Q: Which surface of the target, a glutaredoxin domain-containing protein from Actinomycetes, does this nanobody cover?

Target: MPDLTRTMSHRDDALRVVMWTKPGCAACARTEKLLTRHDVPVLEEDMTAEILQFAADMGFREAPVVLGVRPDGTSTWWAGLDFTRIAEFVGLARKERDHV

Starting nanobody: QVQLQESGGGLVQAGGSLRLSCTTSGLSLGRSVLSWFRQAPGEEREFVGAIMWSYRSTDYADSVKGRFTISRDNAKNTFYLQMNSLKTEDTAVYYCAAFDIWLRRRAKPKYYWGQGTQVTVSS

Backbone model:
């Protein structure tokens, strides 16, 4: 198994997804499964007060709260099960692998 | 050392316009969620609006939709709040904020805040 988590710990601009989750969250489980099935590096974190406040401010009302970091250093946030964002990051992961 | 500083506040008549600026240092505006909040005396801080570099679902508070617009100029490390059709209810101290994360250092996600600028709308 390639050690994609080791690569993620050393760079701000490495492709990865960070998910803030809560217990019993079906959307969290499905998001994680779809991303990891397609070799997107995923870090899971427990929901925190700072993330809950940020989510409230942004109008995010669903779990997971998700940060996607792209290879060009840009990022995006989303909440809940978002197939468009999942497909985007799946595509980015395939592109990164093909460059090797 | 992240710093945010608002400018452009002042006194304006109802129906008028004003543009606030938030000059930043120590941030990557392309990674941050850039936002404006306001607080009137005796009130809780109220979200006004936010903008993300690559996501379009960031929204404005219902009370300001259609009147206020957030924009940014990455070259100047500055983002803006354009306020049109101002009402006396818009009187408040306006704060800029950025929400950012430094994953390389395992830093927790964090809001960074400016000091505030007064906007007073007279009838």
């Amino acid at each position: 198994m390639p050690d994609l988590t080791r690569t993620m710990s050393h760079r701000d601009d490495a492709l990865r997804v960070v998910m803030w989750t809560k217990p019993g969250c079906a959307a969290c489980a499905r998001t994680e499964k779809l991303l990891t099935r397609h070799d997107v590096p995923v870090l899971e974190e427990d929901m925190t007060a700072e993330i809950l406040q940020f989510a409230a401010d942004m109008g995010f009302r669903e779990a997971p709260v998700v940060l996607g970091v792209r290879p060009d250093g840009t990022s995006t946030w989303w909440a809940g099960l978002d197939f468009t964002r999942i497909a985007e990051f799946v595509g980015l992961a395939r592109k990164e692998r093909d460059h090797v | 050392q992240v710093q945010l500083q608002e400018s452009g506040g002042g006194l304006v008549q109802a129906g008028g316009s004003l543009r606030l600026s938030c000059t930043t240092s120590g941030l990557s505006l392309g990674r941050s969620v850039l936002s404006w909040f306001r607080q009137a005396p005796g009130e809780e801080r109220e979200f006004v609006g936010a903008i993300m570099w690559s996501y379009r679902s960031t929204d404005y508070a219902d009370s300001v939709k259609g009147r206020f617009t957030i924009s940014r100029d990455n070259a100047k490390n500055t983002f803006y709040l354009q306020m049109n059709s101002l009402k006396t209810e818009d009187t408040a101290v306006y704060y800029c904020a950025a929400f950012d994360i430094w994953l390389r250092r395992r830093a927790k996600p964090k809001y960074y805040w400016g000091q505030g600028t007064q906007v007073t709308v007279s009838s």

A: It covers strands and a neighbouring helical stretch, where hydrophobic side chains lie among charged ones. All structures and binding effects here come from computer prediction, with no laboratory measurement. Numbering is sequential along each chain, and replacements are always in the binder.

Q: The first candidate changes Tyr55 to Arg and Pro109 to Arg. Tyr55 grazes target Thr76, Trp77 and Arg85; Pro109 packs against target Trp20 and Ile51. Is predicted binding weaker?

A: Yes, far weaker, with no reliable pose. A long, charged side chain may suit that hydrophobic patch poorly, though either replacement could be responsible.

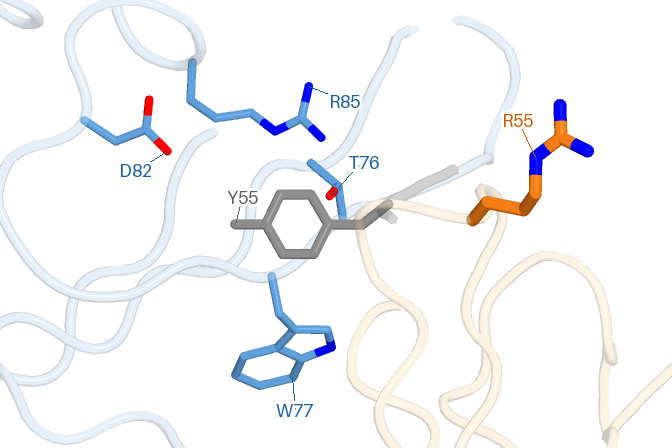
Tyr55 to Arg near target Thr76, Trp77 and Arg85, with the old side chain gray, the new one orange and target residues blue. In every panel, a dashed line is a polar contact in that particular model; the text counts only contacts that most of the models share.

Q: Met52 lightly touches target Phe60 and Trp77. State whether Met52 to Tyr is favourable or unfavourable.

A: Strongly unfavourable in the prediction, and no convincing complex emerges. A rigid ring may not fit where flexible methionine does.

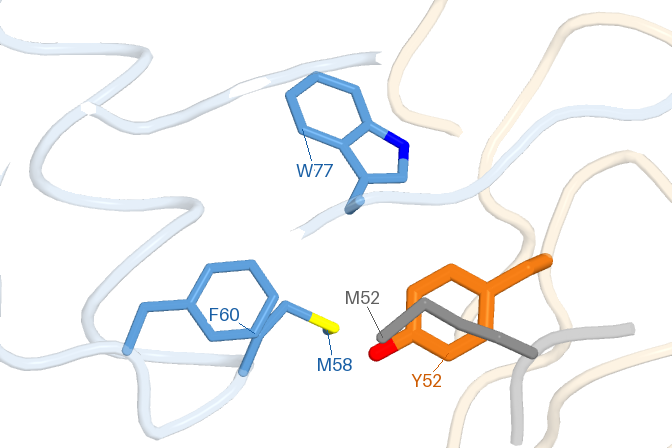
Met52 to Tyr beside target Met58, Phe60 and Trp77.

Q: Arg31 brushes target Asp12, Gly73 and Ser75, while Thr58 has no lasting contact. Claim: Arg31 to Gly with Thr58 to Met leaves binding about equal. True or false?

A: False; predicted binding improves, making this the running best. Gly31 grazes target Ser75 and Trp77, Met58 stays uninvolved, and binder Gly30 gains a backbone hydrogen bond to Ser75. Losing arginine's bulk may let CDR1 approach that strand, though the replacements are not separated.

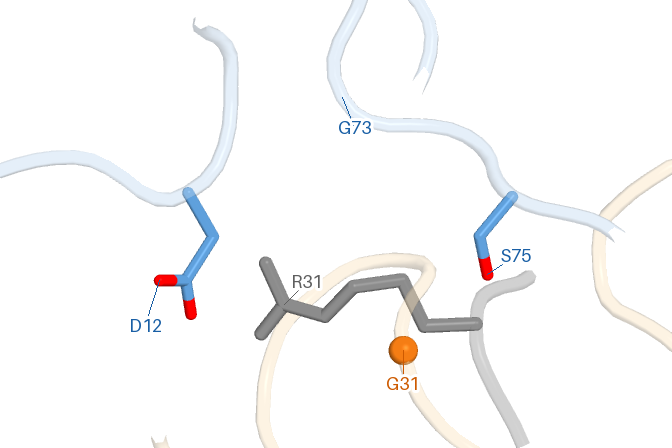
Arg31 to Gly near target Asp12, Gly73 and Ser75.

Q: Leu29 skims target Asp12 and Gly73, and Val33 packs against target Phe54, Met58 and Trp77. Do Leu29 to Trp and Val33 to Ile weaken binding?

A: Yes, greatly, according to the prediction, which finds no dependable pose. Both add bulk, so crowding at either site is plausible.

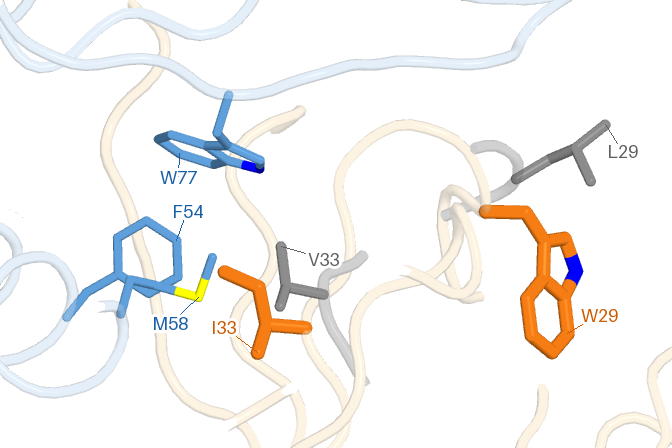
Val33 to Ile and Leu29 to Trp, with target Phe54, Met58 and Trp77.

Q: Ser35 has no steady contact; Phe99 lies against target Glu50, Ile51, Phe54 and Trp77. Are Ser35 to Thr and Phe99 to Val favourable or unfavourable?

A: The pair is predicted to be very unfavourable, without a credible pose. Valine probably cannot fill the ring's space, although Thr35 may contribute.

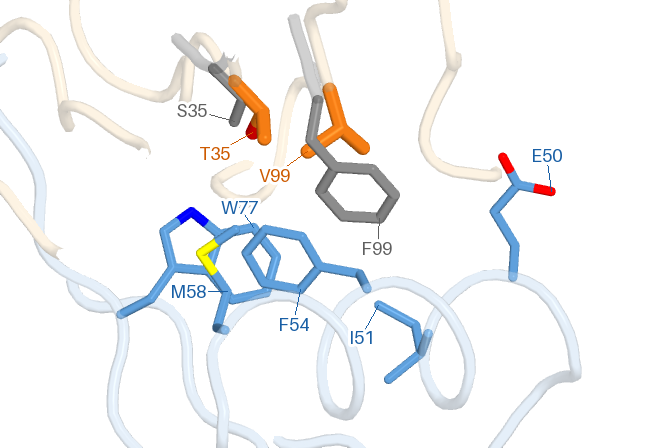
Phe99 to Val and Ser35 to Thr, with target Ile51, Phe54 and Trp77.

Q: Pro109 rests on target Trp20 and Ile51. Claim: Pro109 to Ala binds about as well as the running best.

A: False; it is predicted to bind better and is kept. Ala109 only grazes target Glu50 and Ile51, and the pose shifts. Binder Ile101 loses target Trp20, but target Glu45 gains a salt bridge from Arg106, plus packing and a backbone hydrogen bond from Ala107. Removing proline's constraint may let CDR3 settle differently.

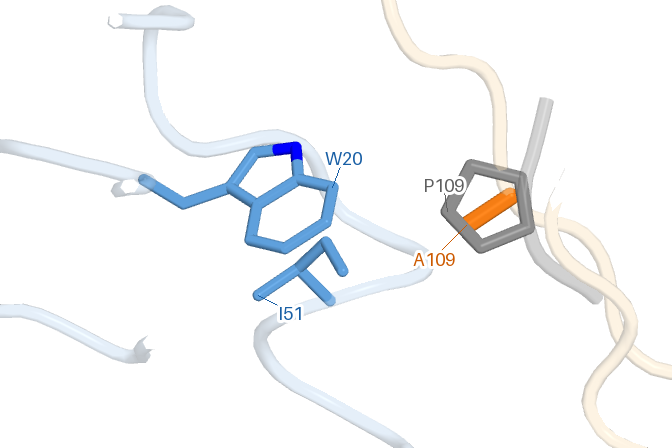
Pro109 to Ala beside target Trp20 and Ile51.

Q: Next come Gly30 to Ser, Met52 to Glu, Ile101 to Val and Ala107 to Ile. On the target, Gly30 hydrogen-bonds to Ser75, Met52 packs on Trp77, Ile101 on Leu67 and Trp77, and Ala107 on Trp20 and Glu45, which its backbone also bonds. Is binding weaker?

A: It is predicted to be stronger, and all four carry forward. The pose shifts and Arg106 loses its salt bridge. Ser30 brushes target Asp12 and Arg16, Glu52 hydrogen-bonds to Trp77's backbone, and Val101 keeps its partners. Ile107 spreads across target Val18, Trp20, Leu43 and Glu45. That wider hydrophobic cover may help, but no replacement earns sole credit.

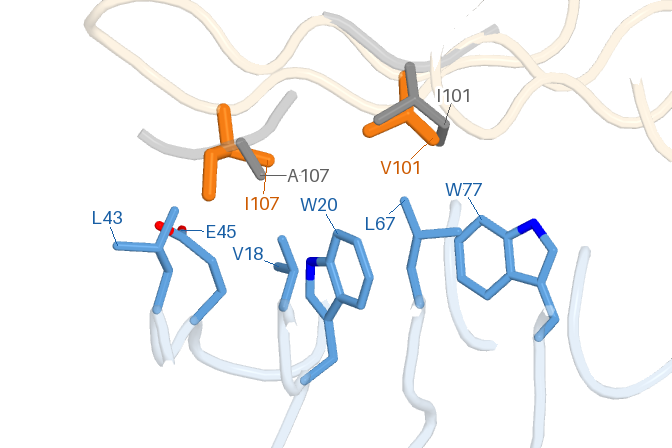
Ala107 to Ile and Ile101 to Val, with target Val18, Trp20, Leu43, Leu67 and Trp77.

Q: Phe99 still contacts target Glu50, Ile51, Phe54 and Trp77. Is Phe99 to Leu favourable or unfavourable?

A: Unfavourable, as modelled. Leucine keeps all but Glu50; the pose moves, binder Val101 loses target Leu67, and binder Tyr111 gains packing on target Asp57. A broad aromatic ring seems to fill this site better.

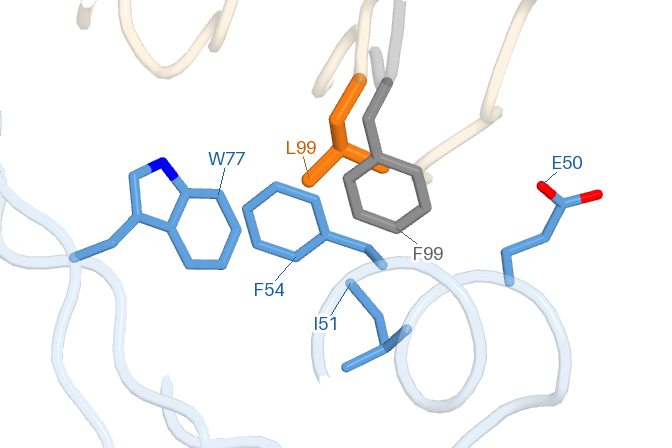
Phe99 to Leu among target Glu50, Ile51, Phe54 and Trp77.

Q: Gly31's backbone hydrogen-bonds to target Trp77, and Ala109 grazes target Trp20, Glu50 and Ile51. Claim: Gly31 to Glu with Ala109 to Asp makes little difference.

A: False; predicted binding is far worse, with no trustworthy pose. Aspartate would put negative charge near Glu50 and hydrophobic side chains, while glutamate could crowd the backbone contact.

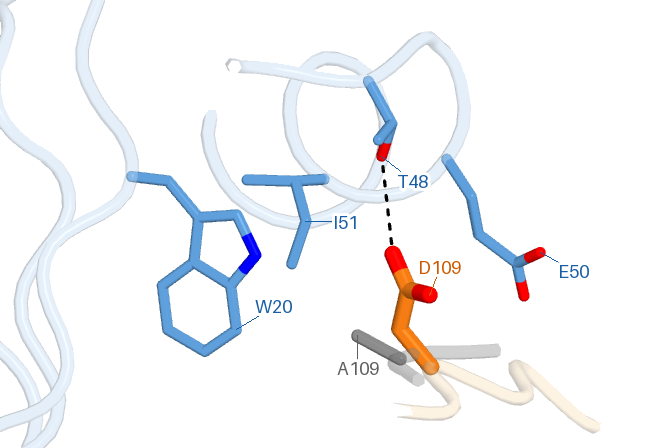
Ala109 to Asp near target Trp20, Glu50 and Ile51.

Q: Leu29 now has no steady contact, and Arg104 just reaches target Asp12. Do Leu29 to Ser and Arg104 to Gly weaken binding?

A: No, the prediction is stronger, and this becomes the running best. Ser29 skims target Asp12 and Gly73, while Gly104 has no lasting partner. These contacts do not explain the gain.

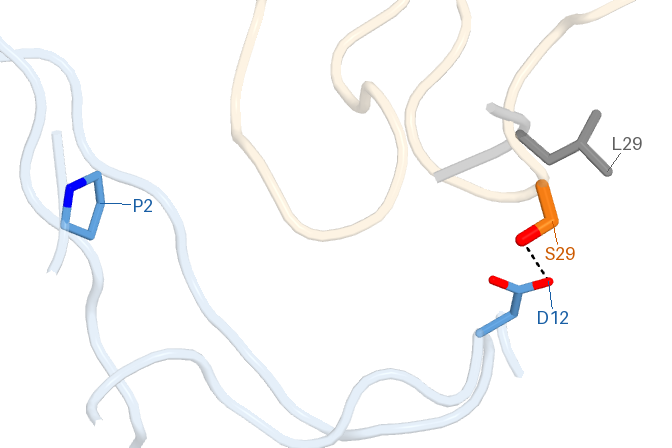
Leu29 to Ser near target Pro2 and Asp12.

Q: Consider Ser29 to Asn, Ser30 to Ile, Phe99 to Leu and Arg105 to Lys. Ser29 grazes target Asp12 and Gly73, Ser30 hydrogen-bonds to target Arg16 and packs on Val69, Phe99 sits as before, and Arg105 is unengaged. Favourable or unfavourable?

A: Unfavourable, by prediction. Asn29 and Lys105 lack steady partners, and Ile30 packs on target Val69 and Gly73 without the hydrogen bond. Binder Val33 loses target Met58, while Tyr111 gains packing on target Asp57. Leu99 again loses Glu50 and, given its earlier result alone, probably contributes.

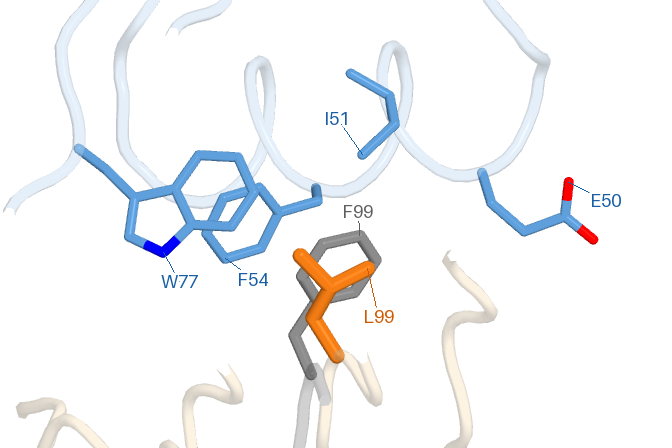
Phe99 to Leu, with target Glu50, Ile51, Phe54 and Trp77.

Q: Arg106 has no persistent target contact. Claim: Arg106 to Ile binds about as well as the running best.

A: True, about equally in the prediction, so it is not adopted. Isoleucine finds no partner either, suggesting this side chain now matters little.

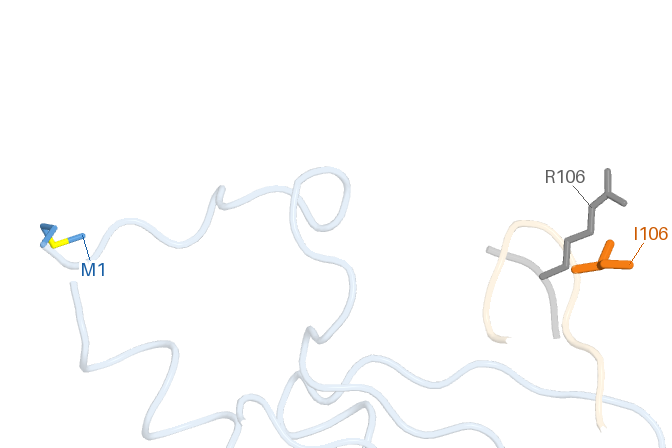
Arg106 to Ile, with target Met1.

Q: Phe99 packs against target Glu50, Ile51, Phe54 and Trp77; Arg105 touches nothing steadily. Do Phe99 to Gly and Arg105 to His weaken binding?

A: Yes, predicted binding falls sharply, and no pose is convincing. Glycine would leave the ring's space empty, the likelier cause, although His105 is not tested alone.

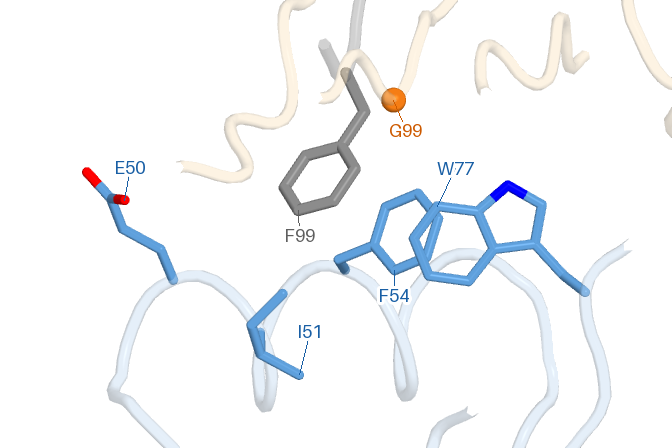
Phe99 to Gly among target Glu50, Ile51, Phe54 and Trp77.

Q: Tyr55 now lacks a steady contact. Is Tyr55 to Gly favourable or unfavourable?

A: Neither; it is computed to be neutral, and the running best stands. Gly55 also has no partner, so the ring appears dispensable. Binder Glu52 regains its hydrogen bond to target Trp77's backbone, while Val101 loses packing on target Trp20.

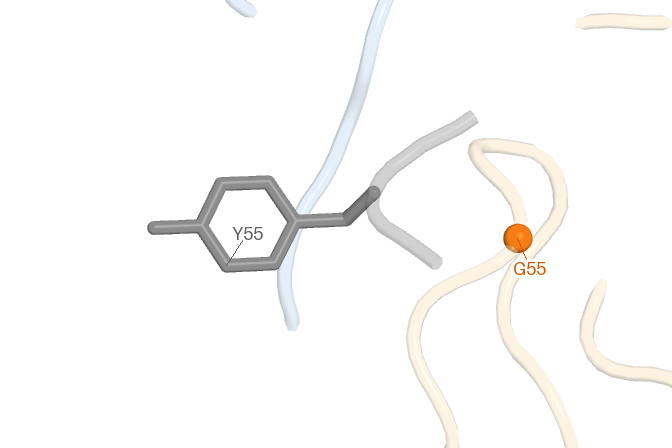
Tyr55 to Gly, with no target residue close enough to draw.

Q: Take Ser54 to Asn, Tyr55 to Gly, Ile107 to Val and Ala109 to Pro. On the target, Ser54 brushes Ser75, Tyr55 has no partner, Ile107 covers Val18, Leu43 and Glu45, and Ala109 packs on Trp20 and Ile51. Claim: binding stays about equal.

A: False; it is predicted to be far worse. Asn54 and Gly55 make no steady contact, Val107 adds Trp20, and Pro109 keeps alanine's partners, so contacts explain little. Proline's rigidity is a suspect, since removing it helped earlier.

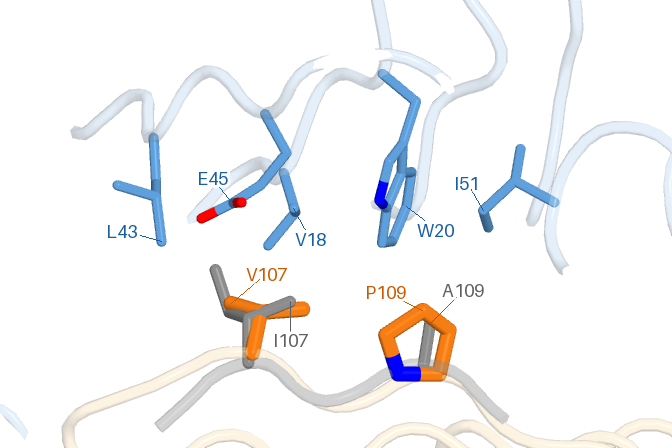
Ile107 to Val and Ala109 to Pro, with target Val18, Trp20, Leu43 and Ile51.

Q: Ile107 lies on target Val18, Leu43 and Glu45, and Ala109 on Trp20 and Ile51. Do Ile107 to His and Ala109 to Asp weaken binding?

A: Yes, severely in the prediction, leaving no reliable pose. Both put polar groups against largely hydrophobic surface, which probably disfavours them.

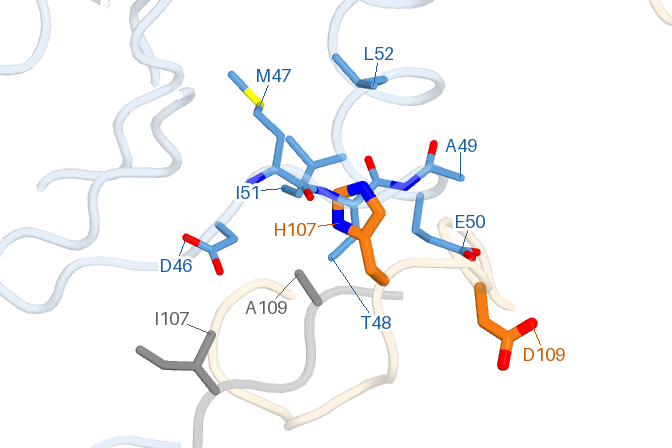
Ile107 to His and Ala109 to Asp, near target Asp46, Glu50 and Ile51.

Q: Which design is best overall?

A: The candidate that introduces Ser29 and Gly104, also carrying Ser30, Gly31, Glu52, Met58, Val101, Ile107 and Ala109. It is predicted to bind far better than the start, with a confidently modelled interface.

Final nanobody: QVQLQESGGGLVQAGGSLRLSCTTSGLSSSGSVLSWFRQAPGEEREFVGAIEWSYRSMDYADSVKGRFTISRDNAKNTFYLQMNSLKTEDTAVYYCAAFDVWLGRRIKAKYYWGQGTQVTVSS

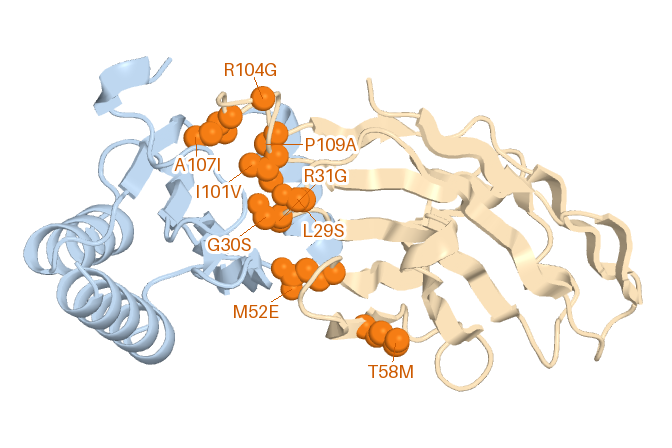
The final complex, with the target pale blue, the binder pale orange and side chains that differ from the start as orange spheres.

Q: What does this target want from a binder?

A: The predictions favour hydrophobic cover edged with hydrogen bonds. Binder Phe99 supplies an aromatic ring against target Ile51, Phe54 and Trp77, and small, flexible Ala109 suits target Trp20 and Ile51. These have the clearest support, from single replacements.

Binder Val33, Val101, Trp102 and Ile107 extend the nonpolar cover across target Met58, Leu67, Val18 and Leu43, while framework Phe37 and Phe47 meet target Asp57. For hydrogen bonds, binder Ser30 reaches target Arg16, Gly31's backbone reaches Ser75 and Trp77, and Tyr111 reaches Glu50 and Asp57.

The predictions argue against shrinking binder position 99, tyrosine at 52 and proline at 109. Less certainly, because those replacements come in groups, they also discourage charge at 109, histidine at 107 and added bulk at 29, 31 or 33.